Interviewer: What is the target?

Designer: It is a universal stress protein from Betaproteobacteria. The sequence may represent just one domain of it.

Interviewer: The target sequence is: MYKNILLPHDGSELSDEAADHGIALARSVKAKLTVMHVIAHRNLVLDEGVSSKLVQKLESDYENLAKKNAEALLDKVTARAKAVGVESNGLVVVGDDPYEEIIDKAGQLGCDLVVMASHGRRGLEGLLLGSETVKLLTHSRIPVLVVRHR

The starting design, a 93-residue minibinder, is: SVNHELLESMREVLENLADAIIEEVGEHSDDGSPSERRFKRELRRAKNSYQDLFDFLAEDEDFVENGSFDDALDDLDDAIKALFRVFRAFKRR

Backbone model:
């Protein structure tokens, strides 16, 4: 049924629960699993008097820090998948609209399912779904399995 | 640990930024004036204060295990702003 599962992960505990579900499903159906993290651009707005060269260097340094953090996060999740025999890889994407990046990568990689958390790292208590999850459900052309807290 | 590596990288960002600011000032002022020496001292003091903070966080087991990357980035933002405040004050002379 499912052969290629995409698992967006934002570092939150709920995303770790979603990873448990995605890994278990991938194992059951012998699917491969791509774990994905989206990094937002960090636009530094500094006062006049700062050269664009210094600003560009700082933005590059910030992006490199975020990539190091994302890689470490994804390595932990893919190690969990490999420990139970699931073929997996990590994917770091830079973009400001996570739902768009998820949809684009699902298409590029030929994914047939997205497994994700209902809320992101900054989700508001009392809402059934976070804003990125709602946007993804609205625009996705493939099935989405949403994992919620009890 | 990942948070150790991130904090070490933040220390490097501040060091490289301070060096770049000093280099830019040196290209436009080569007299070694008291004003330039005071600027360099103030810049290094600000840099060192934040690098000491990052070193402290790197030894804090609660932060290393439970601290968030976003919280560490806020501290780096403050450090960068502090260095640029020193730089802008010197340039306005």
């Amino acid at each position: 049924m499912y052969k290629n599962i995409l698992l967006p992960h934002d570092g939150s505990e709920l995303s770790d629960e979603a990873a448990d579900h995605g890994i278990a499903l991938a194992r059951s159906v012998k699917a491969k699993l791509t774990v994905m993290h989206v990094i937002a651009h960090r636009n530094l707005v500094l006062d006049e008097g700062v050269s664009s060269k210094l600003v560009q260097k700082l933005e590059s340094d910030y992006e490199n820090l975020a990539k190091k953090n994302a890689e470490a996060l994804l390595d932990k999740v893919t190690a969990r998948a490999k420990a139970v025999g699931v073929e997996s890889n990590g994917l770091v994407v830079v973009g400001d609209d996570p739902y768009e990046e998820i949809i684009d990568k699902a298409g590029q990689l030929g994914c047939d399912l997205v497994v994700m958390a209902s809320h992101g790292r900054r989700g508001l208590e009392g809402l059934l779904l976070g804003s990125e999850t709602v946007k993804l459900l609205t625009h996705s052309r493939i099935p989405v399995l949403v994992v919620r807290h009890r | 640990s990942v948070n150790h590596e991130l904090l070490e990288s933040m220390r490097e960002v501040l060091e490289n930024l301070a060096d770049a600011i000093i280099e830019e000032v040196g290209e436009h002022s080569d007299d070694g004036s008291p004003s330039e020496r005071r600027f360099k001292r103030e810049l290094r003091r600000a840099k060192n204060s934040y690098q000491d903070l990052f070193d402290f966080l790197a030894e804090d087991e609660d932060f290393v295990e439970n601290g968030s990357f976003d919280d560490a980035l806020d501290d780096l933002d403050d450090a960068i702003k502090a260095l640029f405040r020193v730089f802008r004050a010197f340039k306005r002379r």

Where on the target does it sit?

Designer: On a helical stretch presenting L54, L58, D61, Y62, L65, A66, K68, N69 and A72, and on nearby loops that include R42, L46 to S51, and R121. The binder meets this surface with helices 1 and 4. All the structures and binding outcomes here come from computation, and none is a measurement.

Interviewer: Each step modifies the running best, which is the starting design for now. What does E24Q do to the binder?

Designer: It is disfavored by the calculation. E24, on helix 1, only grazes the target's S51 and L54, and the glutamine variant cannot be placed on the target with confidence. The substitution removes a negative charge while keeping nearly the same shape, but such faint contacts do not explain the result. E24 stays.

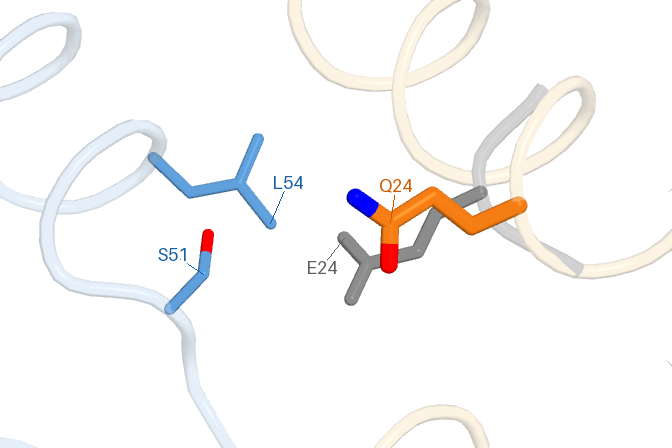
E24Q near the target's S51 and L54, with the variant overlaid on the earlier pose, the old side chain gray, the new one orange and target residues blue. Only one of the repeated predictions is pictured each time, with dashes for its possible hydrogen bonds; the text counts only contacts that most of the models share.

Interviewer: What about V2L/M10I?

Designer: The calculation disfavors the pair. On helix 1, V2 rests against the target's A72 and M10 against its L65. The variant has no reliable pose, so its contacts are unknown. Leucine adds bulk, and isoleucine replaces a flexible chain with a shorter, branched one. Either might spoil the fit, and neither is kept.

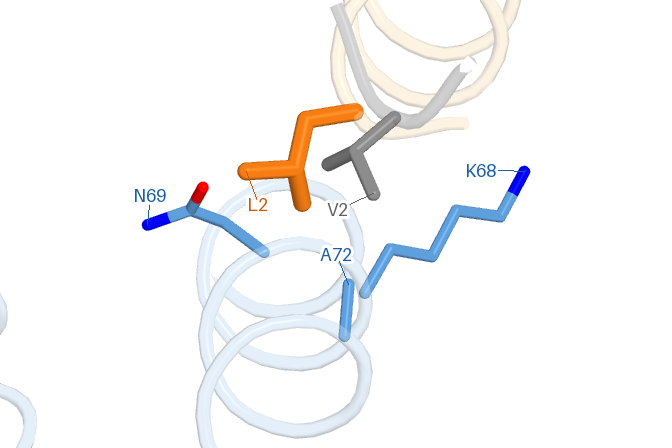
V2L superimposed on the earlier pose, beside the target's K68, N69 and A72.

Interviewer: And V13I?

Designer: That substitution is favored by the calculation. V13, on helix 1, lies against the target's D61. Isoleucine keeps that contact and also reaches L65. Its extra carbon probably buries more of that leucine's hydrophobic surface while preserving valine's branching. I13 enters the running best.

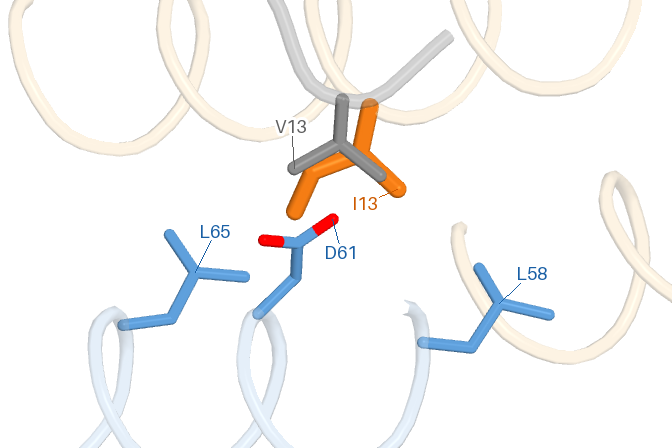
V13I with the target's L58, D61 and L65.

Interviewer: How does L6M fare?

Designer: It is disfavored. L6, on helix 1, nestles among the target's L65, K68 and N69, whereas methionine holds only N69. Farther away, the binder's F84 loses contact with the target's L54. Both side chains are hydrophobic, so the likely difference is shape, with branched leucine filling this spot better than a slender chain. L6 remains.

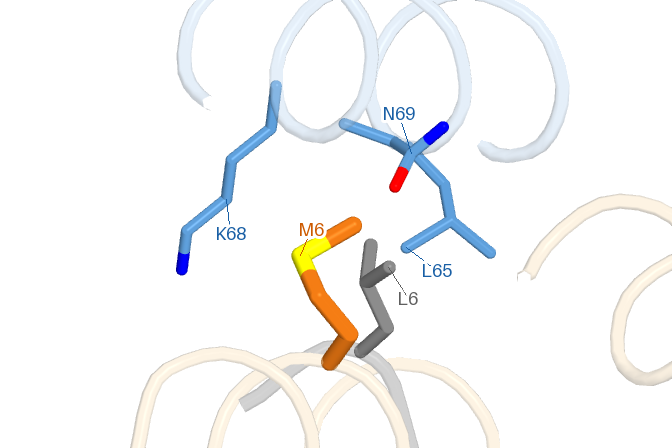
L6M alongside the target's L65, K68 and N69.

Interviewer: What happens with I80V/F87A?

Designer: Together they are favored by the calculation. Both shrink side chains on helix 4. V80 still touches the target's L58 and Y62, as isoleucine does. F87 only brushes the target's G49, and A87 makes no lasting contact.

The gains appear on helix 1, where A20 now meets the target's L54, and E24 hydrogen-bonds to S51, including its backbone. Less bulk on one helix may let the other settle closer, though neither substitution can be credited alone. Both are carried forward.

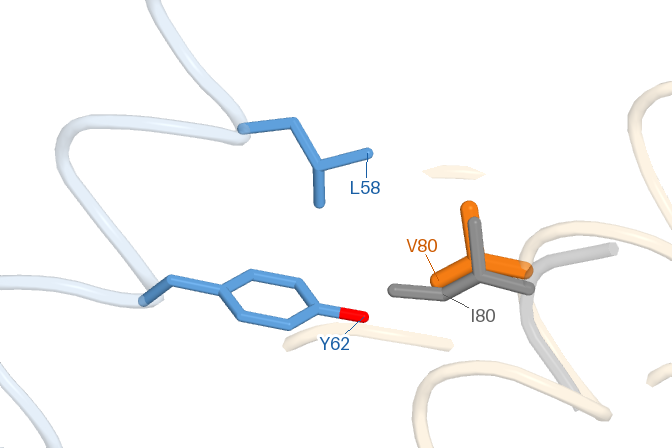
I80V next to the target's L58 and Y62.

Interviewer: What comes of I13T/F69A?

Designer: The calculation strongly disfavors it. In the running best, I13 covers the target's D61 and L65, while F69, on helix 4, covers L65, A66 and N69. Threonine is smaller and more polar than isoleucine, and alanine lacks the ring altogether. No dependable pose emerges. Stripping hydrophobic cover from L65 at both positions is a plausible cause, but their shares cannot be separated. The pair is dropped.

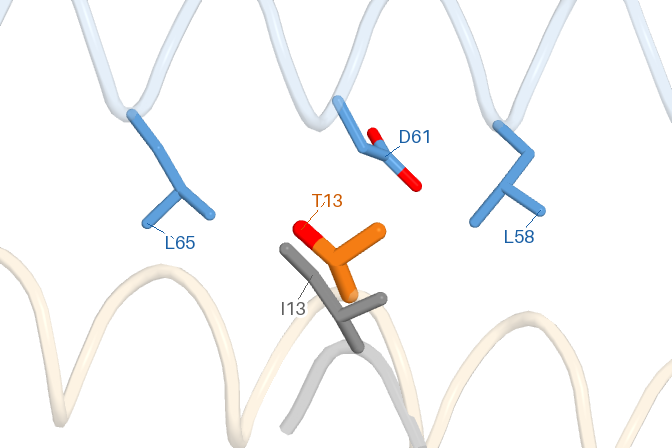
I13T laid over the earlier pose, with the target's L58, D61 and L65.

Interviewer: And F69N by itself?

Designer: It is strongly disfavored as well. The binder's new asparagine touches the target's N69 but gives up L65 and A66. Other binder residues lose their partners too: S9 its hydrogen bond to K68, M10 its contact with L65, and L73 its contact with Y62.

New interactions, including a salt bridge from the binder's D74 to the target's R42, do not compensate. Since this is a lone substitution, it suggests that the large nonpolar ring supports the packing around it. F69 is retained.

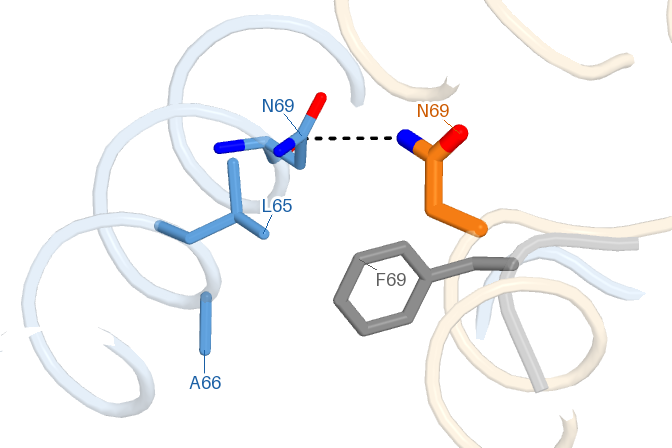
F69N facing the target's L65, A66 and N69.

Interviewer: Where does F69A/R88D land?

Designer: It is heavily disfavored by the calculation. The binder's A69 scarcely reaches the target's N69, and S9, M10 and L73 lose the same contacts as with asparagine. L73 shifts to the target's L65, and the binder's D71 pairs with R121.

Farther along helix 4, R88 only skims the target's D47 and E48 in the running best, and aspartate puts a negative charge close to D47. Repulsion may contribute, but the resemblance to F69N suggests that losing the ring could be enough. Neither substitution is kept.

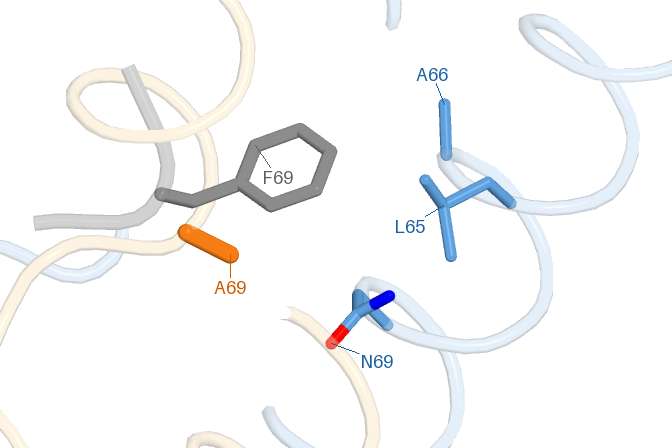
F69A with the target's L65, A66 and N69.

Interviewer: What does K81D do?

Designer: The calculation is essentially indifferent to it. Position 81 is on helix 4, but neither lysine nor aspartate makes a persistent contact with the target, which probably explains why reversing the charge matters so little. The running best keeps K81.

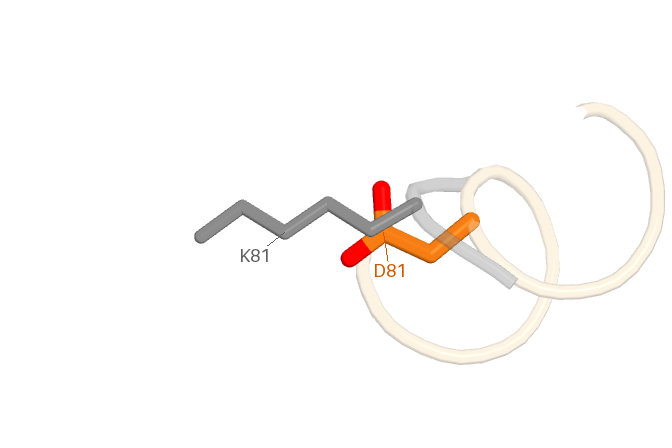
K81D, with no target residue near enough to be drawn.

Interviewer: How about F63Y/R88V?

Designer: That pair is neither favored nor disfavored. Position 63, on helix 3, has no steady contact with the target as either residue. V88 trades arginine's light touch on the target's D47 and E48 for an equally light one on E48 and V50.

On helix 1, L17 and A20 lose the target's L54, and E24 loses its bond to the S51 backbone, with little net effect. Arginine seems dispensable in this setting, but the running best is unchanged.

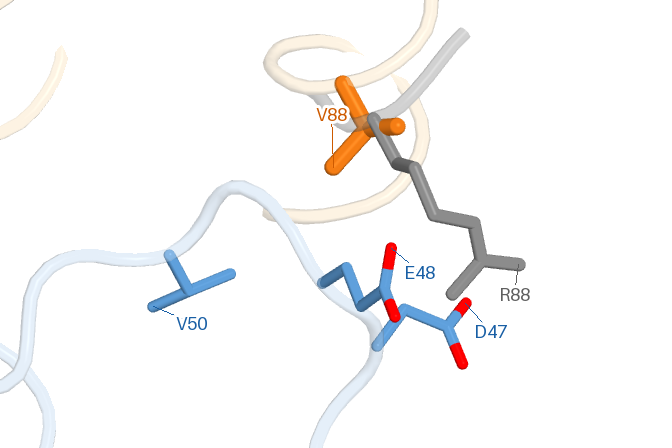
R88V near the target's D47, E48 and V50.

Interviewer: And F69W/F84V?

Designer: The calculation rates it about level with the running best. W69 covers the target's L65, A66 and N69 just as phenylalanine does, consistent with a preference for a large ring there.

On helix 4, F84 spans the target's L46, V50, L54 and L58, while valine keeps only L46 and V50. The binder's V80 picks up L46, and R88 picks up E48. A gain at one position could mask a loss at the other, and the pair is not adopted.

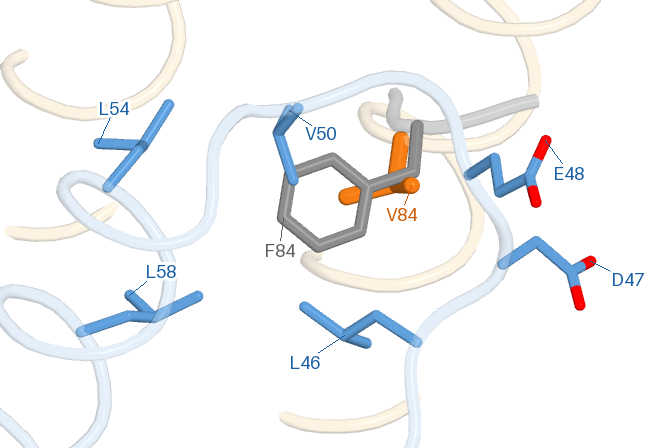
F84V among the target's L46, D47, E48, V50, L54 and L58.

Interviewer: What is the result for V2N?

Designer: It makes no real difference to the calculation. Asparagine keeps valine's contact with the target's A72 and adds a hydrogen bond to N69, while the binder's F84 slips off L54. A hydrogen bond at the tip of helix 1 may gain little because water can supply the same thing. V2 stays.

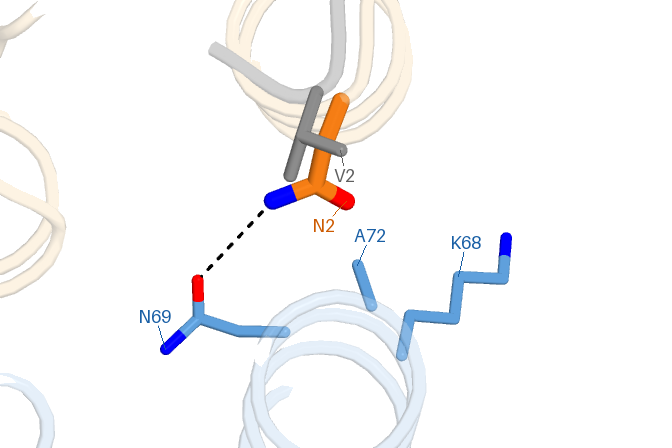
V2N beside the target's K68, N69 and A72.

Interviewer: What about L6K/S9A?

Designer: This combination is disfavored. In the running best, L6 leans on the target's K68 and N69, and S9 hydrogen-bonds to K68. Lysine touches and hydrogen-bonds to N69 but loses K68, and A9 merely grazes L65. The binder's F84 again loses L54.

Both helix 1 positions thus let go of K68, and the new positive charge may sit poorly near it. The result fits the preference for leucine seen with L6M, although S9A could share responsibility. Both are discarded.

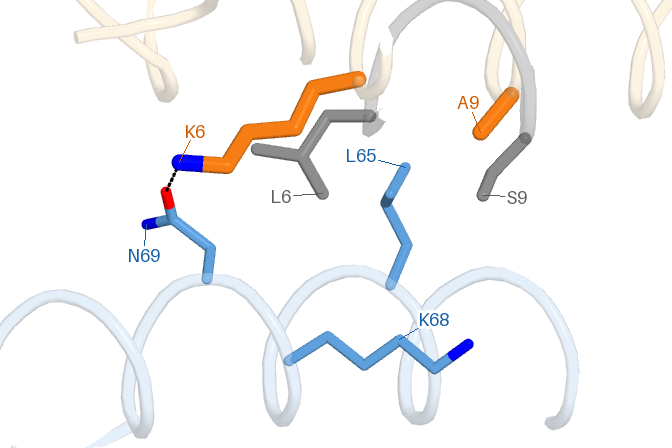
L6K/S9A with the target's L65, K68 and N69.

Interviewer: How does F84D fare?

Designer: It is favored by the calculation. Aspartate gives up the ring's contacts with the target's L54 and L58, but fits against L46, D47, G49 and V50 and hydrogen-bonds to the backbone of D47, G49 and V50. The loop's backbone NH groups probably cradle the carboxylate, which would explain how an acid suits a spot so near D47.

Elsewhere, the binder's V80 gains L46, V2 gains K68 and E24 gains L54, although E24 loses its bond to the S51 backbone. D84 joins the running best.

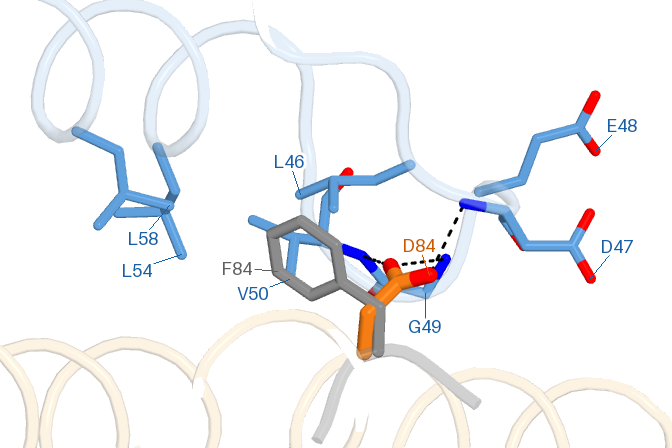
F84D with the target's L46, D47, E48, G49, V50, L54 and L58.

Interviewer: And D84Q?

Designer: The calculation disfavors it by a wide margin. Where aspartate is hydrogen-bonded into the target's loop, glutamine leaves the binder without a trustworthy pose. It is longer and uncharged, so it may fit those backbone groups poorly, while also lacking the hydrophobic surface that phenylalanine or valine offers L46 and V50. D84 is retained.

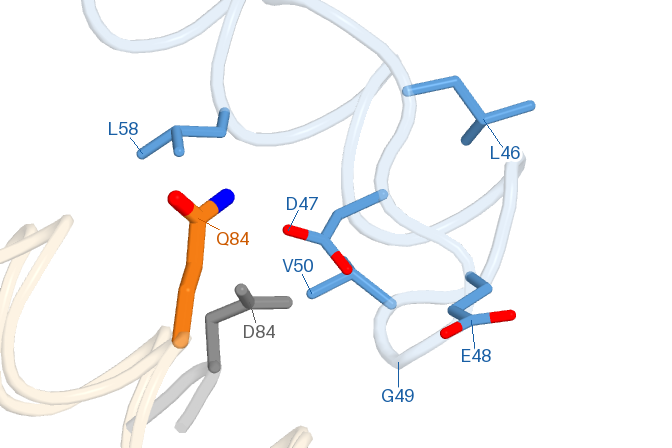
D84Q overlaid on the earlier pose, with the target's L46, D47, E48, G49, V50 and L58.

Interviewer: Which design comes out best overall?

Designer: The one carrying V13I/I80V/F84D/F87A. The calculation strongly favors it over the start, and its predicted interface is confident.

Its sequence is: SVNHELLESMREILENLADAIIEEVGEHSDDGSPSERRFKRELRRAKNSYQDLFDFLAEDEDFVENGSFDDALDDLDDAVKALDRVARAFKRR

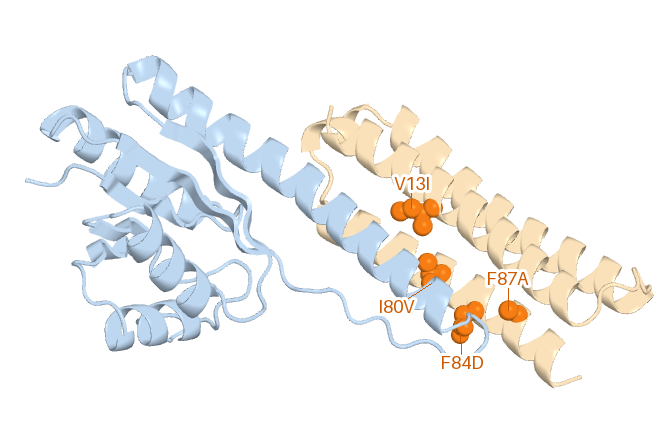
The whole final complex, with the target pale blue, the binder pale orange and the side chains that differ from the start as orange spheres.

Interviewer: So what does this target want from a binder?

Designer: The predictions favor hydrophobic cover around the target's L65, supplied by leucine at binder position 6, isoleucine at 13 and a large aromatic ring at 69, with M10 alongside. At the target's D47 to V50 loop, they favor aspartate at 84 bonding to the backbone. The smaller V80 and A87 are favored as a pair, and glutamate is preferred to glutamine at 24, near the target's S51.

The modelled interface also has the binder's L17 and A20 against L54, and L73 and L76 against Y62. Salt bridges link its D70, D77 and R88 to the target's R121, R42 and D47, respectively, though these are not tested in isolation.

The predictions argue most firmly against a small or polar residue at 69 and glutamine at 84, and also against methionine at 6. They give little reward for an extra hydrogen bond at position 2 or a charge reversal at 81, away from the target.